Substitutions in a minibinder against Clostridium SphR

A phenylalanine on one of the target's strands, approached by both of the binder's first two helices, was the landmark of this site. The target was the alkaline phosphatase synthesis transcriptional regulatory protein SphR from Clostridium sp. C105KSO13, possibly a single domain of it, and the binder was a helical protein of 92 residues. All structures and binding outcomes here were predicted by computation, and none was measured.

Target sequence: MQKKITMIPAKTTPVLFFHGLVILTHHRQVLRNDMEISLSCSEFDILLYLAQQPGQVFTKTQLFQHLYQDELAVDIDNLIYCLIRSLRKKMEPDPRHPRYIHTVRGVGYKFEALSGK

Starting binder sequence: SEGLTPRERENFYALLAVAIARAARRRGFGPRATDAVFDFFYEVVQRNENLSEDEIERRLAREIARAEGISEREARRRVREWLEEALRALAQ

That phenylalanine, target Phe17, shared the strands of the site with Val15, Phe18, Val22 and Leu31, while nearby loops supplied Lys11, His19, Asn33 and Asp34. Each variant made one substitution in the binder and was compared with the baseline, the best design up to that point.

Variant 1. Leu87→Phe enlarged a residue in binder helix 4 that only grazed target Ile5. Predicted affinity was essentially unchanged, and the starting design remained the baseline. The phenylalanine found no lasting partner on the target, suggesting that this position was peripheral.

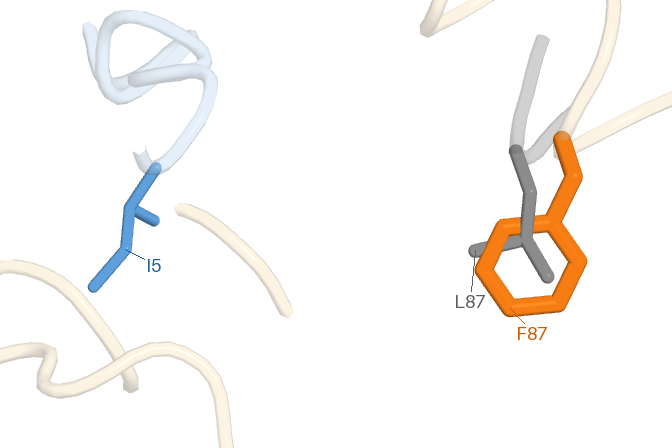
Leu87→Phe beside target Ile5, with the old side chain in gray, the new one in orange and target residues in blue. Each close-up shows one of several predicted models, with close polar atoms joined by dashes; the discussion ignores those that don't recur across predictions.

Variant 2. Tyr42→Met replaced a helix 2 ring that lay against target Phe17, Phe18 and His19. The variant was a poorer predicted binder and was set aside. No reliable complex emerged. Methionine is hydrophobic, but it probably could not reproduce the broad, flat face that tyrosine offered this aromatic stretch.

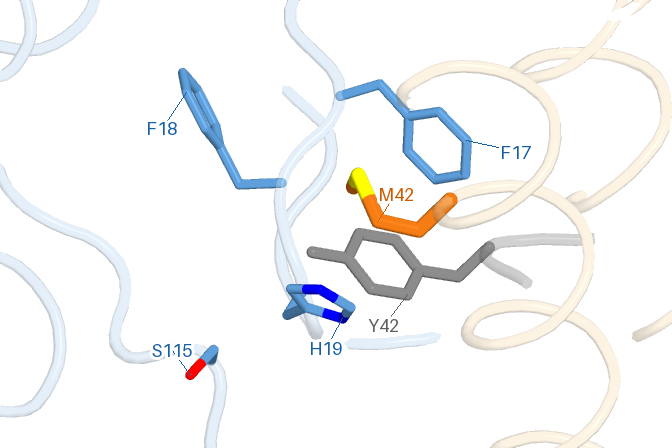
Tyr42→Met with target Phe17, Phe18, His19 and Ser115.

Variant 3. Tyr42→Glu put a negative charge in place of the same ring, opposite target Phe17, Phe18 and His19. This was computed to be unfavorable and was not kept. The binding arrangement was again uncertain. Loss of the ring may have been compounded by the cost of stripping water from a carboxylate beside two phenylalanines.

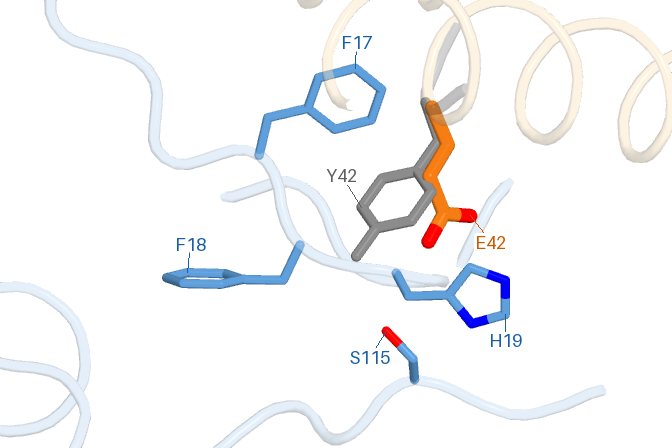
Tyr42→Glu, overlaid on the earlier design's pose, with target Phe17, Phe18, His19 and Ser115.

Variant 4. Val45→Asn made a helix 2 residue polar where it had rested on target Phe17. Predicted affinity fell, so valine stayed. The binder could not be placed with confidence. An amide needs hydrogen-bond partners, and a phenyl ring was presumably a poor replacement for water.

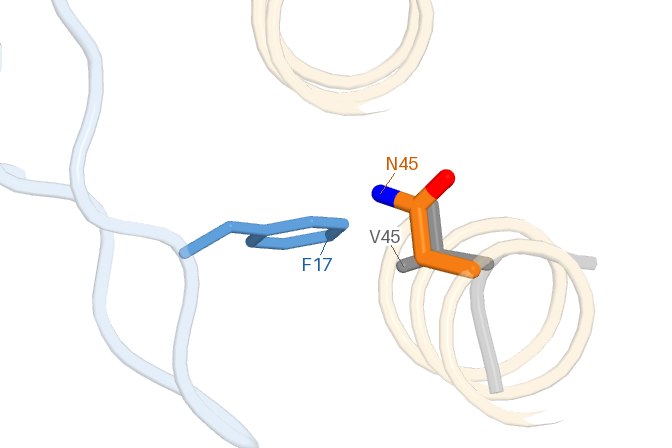
Val45→Asn next to target Phe17.

Variant 5. Arg25→Gln neutralized a helix 1 residue that formed a salt bridge with target Asp34. The modelled interface deteriorated, and arginine was retained. There was no dependable pose to inspect, but the shorter, uncharged glutamine could not have made that ion pair, which may have helped position the helix.

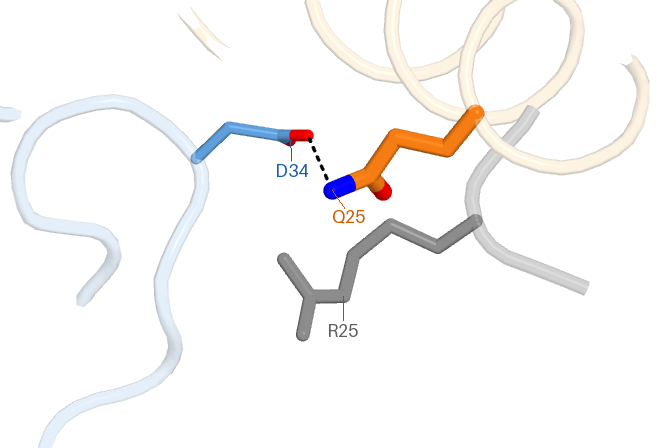
Arg25→Gln opposite target Asp34.

Variant 6. Leu15→Phe introduced a ring where helix 1 leaned on target Val15. The substitution was expected to reduce affinity and was dropped. Its pose was unresolved. Since both side chains are hydrophobic, the likelier problem was the size and stiffness of the ring.

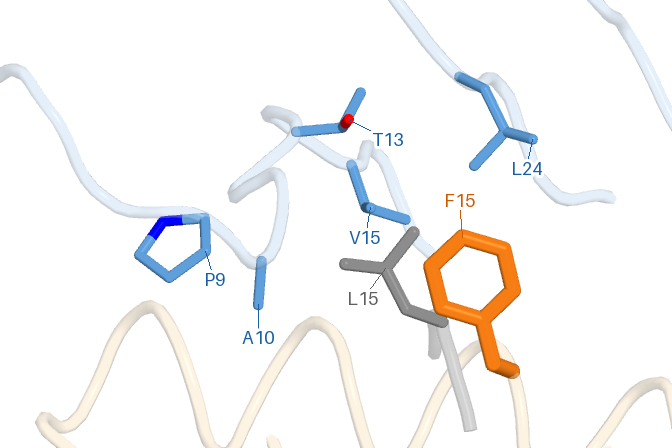
Leu15→Phe among target Pro9, Ala10, Thr13, Val15 and Leu24.

Variant 7. Phe38→Met exchanged a helix 2 ring, in contact with target Val22 and Asn33, for a flexible chain. Predicted affinity rose sharply, and this variant became the baseline. Met38 lay against target Gly20 and Asn33, and the binder shifted. Binder Ala21 and Arg22 now met target Asp34, with Arg22 hydrogen-bonding to its backbone, while binder Leu15 left target Val15. The slimmer side chain may have let helix 1 settle against the Asp34 loop.

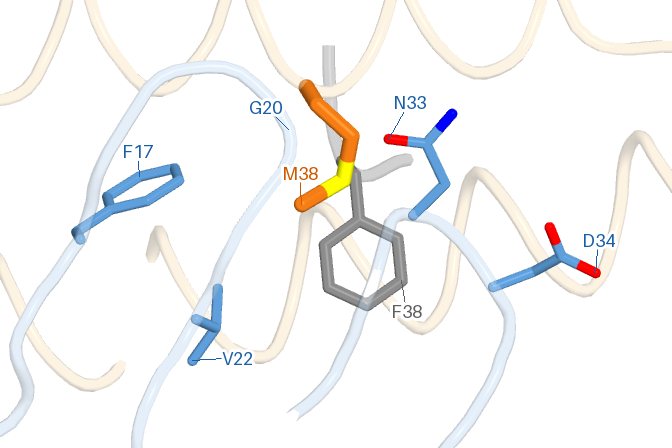
Phe38→Met with target Phe17, Gly20, Val22, Asn33 and Asp34.

Variant 8. Ala21→Ile added branched bulk at the helix 1 position that had just come to rest on target Asp34. This was computed to be strongly unfavorable, and alanine stayed. No convincing pose was found. The close approach to the loop probably left room for little more than a methyl group.

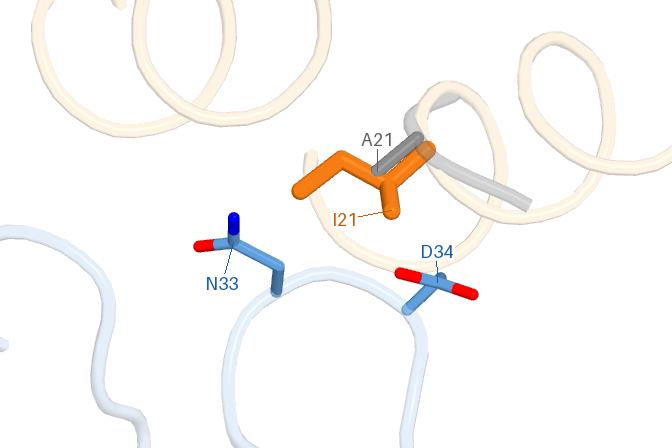
Ala21→Ile, overlaid on the earlier design's pose, with target Asn33 and Asp34.

Variant 9. Thr34→Arg lengthened and charged a helix 2 residue that, in the baseline, touched and hydrogen-bonded to target Asn33. The modelled interface improved, and the new baseline carried both Met38 and Arg34. Binder Arg34 lay along target Asp34 and formed a salt bridge with it. The pose moved again: binder Asn11, Ala14 and Leu15 gained contact with target Pro14, Val15 and Thr13, respectively, while binder Arg22 and Arg25 lost their packing against the aspartate but kept their polar links. The added charge pairing and the reseated helix 1 could both have contributed.

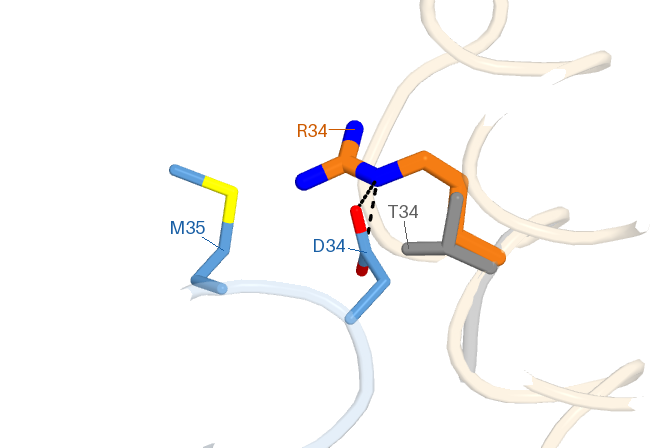
Thr34→Arg with target Asp34 and Met35, the old binder overlaid on the new pose.

Variant 10. Glu8→Arg reversed the charge of a helix 1 residue lying against target Lys11. The result was a much poorer predicted binder and was discarded. Arg8 only brushed target Ala10 and Lys11, and in the shifted pose binder Leu15 and Arg34 lost their packing on target Thr13 and Asp34. Repulsion from the lysine was a plausible cause, although the glutamate had shown no salt bridge.

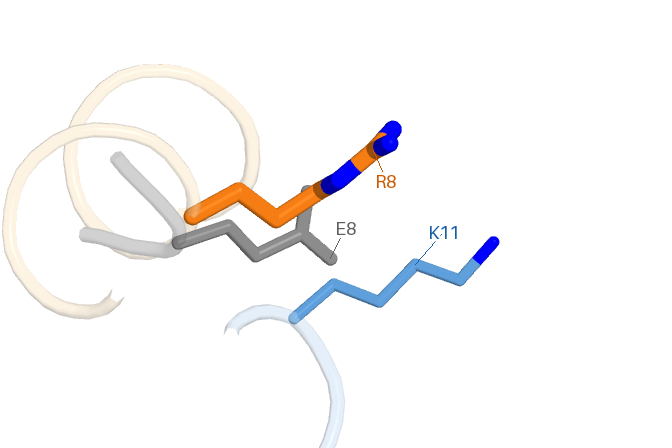
Glu8→Arg beside target Lys11.

Variant 11. Leu51→Gly removed a side chain from a binder loop that had no persistent contact with the target. Predicted affinity fell steeply, so leucine was kept. Glycine made no contact either. Elsewhere, binder Ala14 and Arg34 lost packing on target Val15 and Asp34, while Asn11, Val18 and Arg22 of the binder gained contacts. These exchanges did not explain the size of the drop; a loosened binder fold was one possibility.

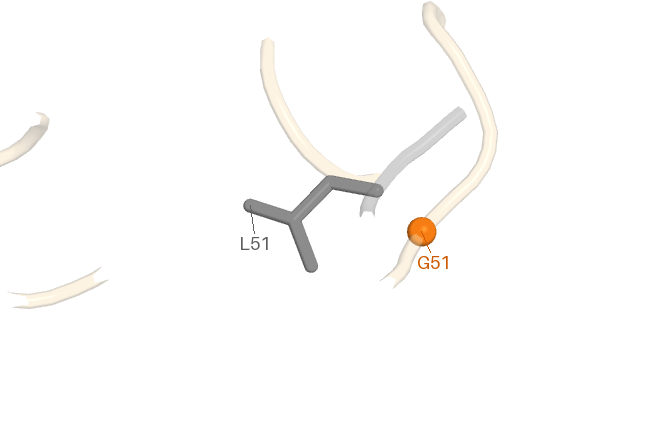
Leu51→Gly, the old binder overlaid on the new pose, with no target residue near enough to draw.

Variant 12. Gln46→Tyr placed a ring at a helix 2 position with no regular target partner. The modelled interface was about as good as before, and the baseline stood. Tyr46 skimmed target Ser115, and binder Met38 picked up target Phe17. The ring apparently sat too far out to bury much surface.

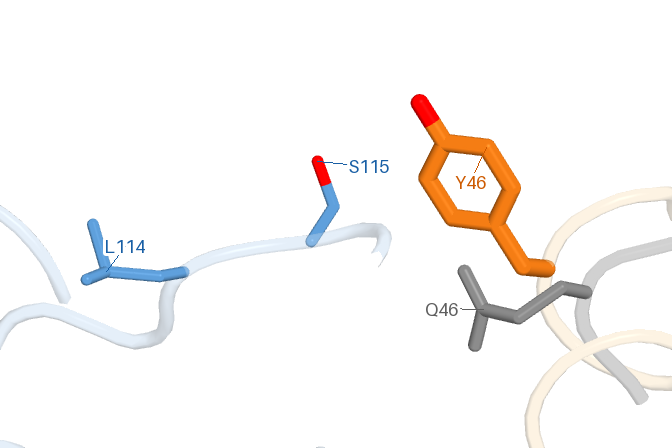
Gln46→Tyr near target Leu114 and Ser115.

Variant 13. Arg22→Leu replaced the helix 1 side chain that hydrogen-bonded to the backbone of target Asp34. It was expected to reduce affinity greatly and was not adopted. Leucine made only glancing contact with the aspartate, and the binder moved. Despite some new contacts, helix 1 gave up the packing on target Thr13, Pro14 and Val15 gained in variant 9. The hydrogen bond, which a leucine side chain cannot donate, may have held the whole helix in register.

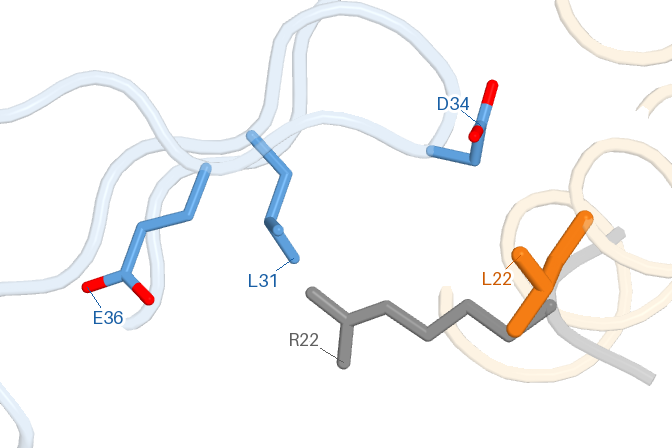
Arg22→Leu with target Leu31, Asp34 and Glu36.

Variant 14. Leu90→Val shortened a helix 4 residue that did not consistently reach the target. Predicted affinity held about level, leaving the baseline in place. Val90 grazed target Pro9, and binder Asn11 gained a hydrogen bond to the backbone of target Thr13. As in variant 1, helix 4 seemed marginal to the interface.

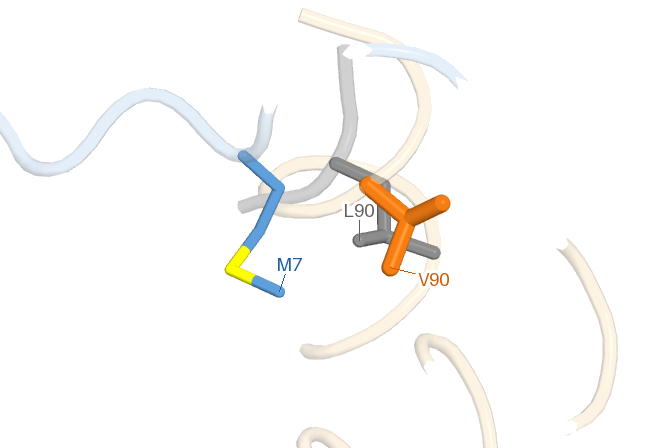
Leu90→Val near target Met7, the old binder overlaid on the new pose.

Variant 15. Glu53→Arg reversed a charge in helix 3, where glutamate lightly touched target Lys3 and Ile5. The substitution was computed to be roughly neutral and was not carried forward. Arginine made no lasting target contact. Unlike position 8, this one probably engaged its neighboring lysine too loosely for charge to matter.

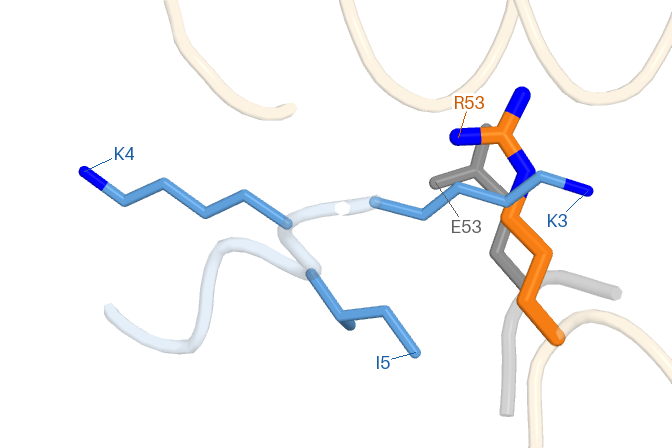
Glu53→Arg near target Lys3, Lys4 and Ile5.

Variant 16. Val18→Asp put a carboxylate where helix 1 pressed on target Leu31. The modelled interface deteriorated badly, and valine remained. No trustworthy pose was obtained. The substitution likely traded a hydrophobic contact for a poorly solvated charge, not far from the like charge of target Asp34.

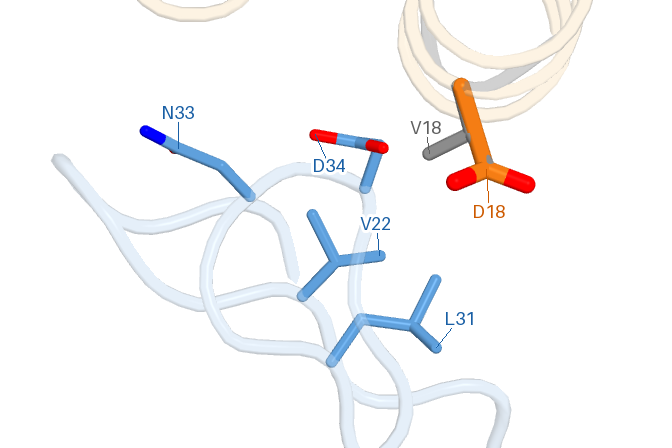
Val18→Asp, overlaid on the earlier design's pose, with target Val22, Leu31, Asn33 and Asp34.

Variant 17. Ala21→Arg set a long, positive side chain where alanine touched target Asp34. Predicted affinity dropped sharply, and the baseline was unchanged. Arg21 hydrogen-bonded to the backbone of target Arg32 and Asn33, and binder Arg22 and Asp39 bonded to target Gln29 and Asn33. However, the Arg22 hydrogen bond and Arg25 salt bridge to target Asp34 both disappeared, as did Leu15's contact with target Thr13. Together with variant 8, this suggested that bulk here disrupted the fit whether it was nonpolar or charged.

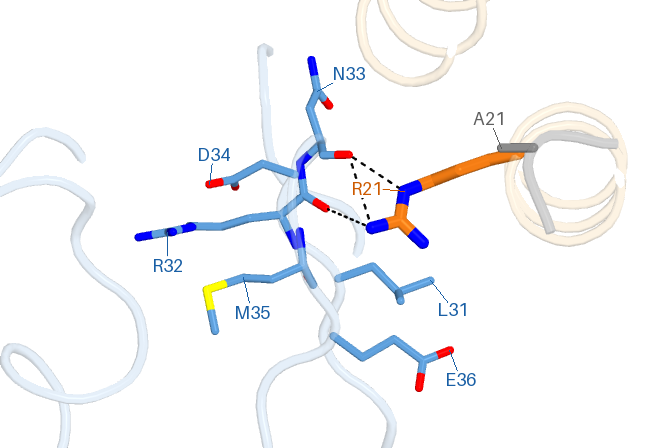
Ala21→Arg along the target segment from Leu31 to Glu36.

Variant 18. Tyr42→Gln offered a neutral amide in place of the ring against target Phe17, Phe18 and His19. This variant was a far poorer predicted binder and was rejected. Its placement was uncertain. Because glutamine also fared poorly, the charge in variant 3 was unlikely to have been the whole problem; the missing ring was common to both.

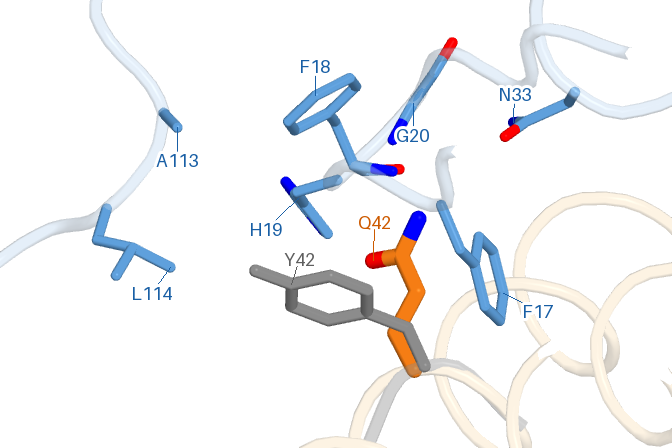
Tyr42→Gln, overlaid on the earlier design's pose, with target residues including Phe17, Phe18, His19 and Asn33.

Variant 19. Tyr42→Met repeated the substitution of variant 2, now alongside Met38 and Arg34, with tyrosine still touching target Phe17, Phe18 and His19. It was computed to be highly unfavorable, and tyrosine stayed. This time a pose was available: Met42 reached both phenylalanines but not His19, and binder Leu15 and Arg34 lost packing on target Thr13 and Asp34. Hydrophobic character alone appeared insufficient to cover this patch.

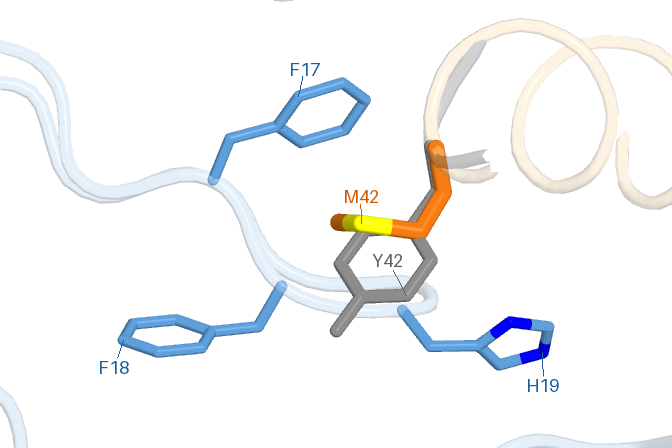
Tyr42→Met with target Phe17, Phe18 and His19, the old binder overlaid on the new pose.

The best design overall was variant 9, which combined Phe38→Met and Thr34→Arg. It was a far better predicted binder than the starting design, and its interface was modelled with confidence.

Final binder sequence: SEGLTPRERENFYALLAVAIARAARRRGFGPRARDAVMDFFYEVVQRNENLSEDEIERRLAREIARAEGISEREARRRVREWLEEALRALAQ

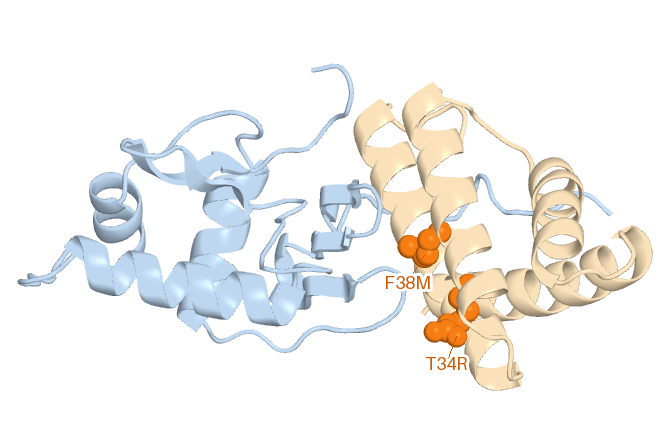
The final complex, with the target in pale blue, the binder in pale orange and the side chains that differ from the start as orange spheres.

On this target, the predictions favored a binder whose first two helices covered the hydrophobic strands and gripped the Asp34 loop. Target Phe17, Phe18 and His19 were best served by binder Tyr42, which outperformed methionine, glutamate and glutamine. Nonpolar side chains of modest size suited the surrounding binder positions: Val45 on target Phe17, Val18 on target Leu31, and Leu15 on target Thr13 and Val15. At binder position 38, beside target Asn33, flexible methionine was preferred to phenylalanine. Binder Asn11, Phe12, Ala14, Asp35, Asp39 and Phe41 also made contacts, but their roles were not tested.

Around target Asp34, the predictions favored binder arginines at 25 and 34 for salt bridges and at 22 for a backbone hydrogen bond, with a small alanine at 21. They argued against bulk at binder positions 15 and 21, polar replacements at 18 and 45, arginine in place of Glu8 opposite target Lys11, and glycine at loop position 51. The substitutions tried at the binder's fringe, at 46, 53, 87 and 90, made little difference to predicted affinity.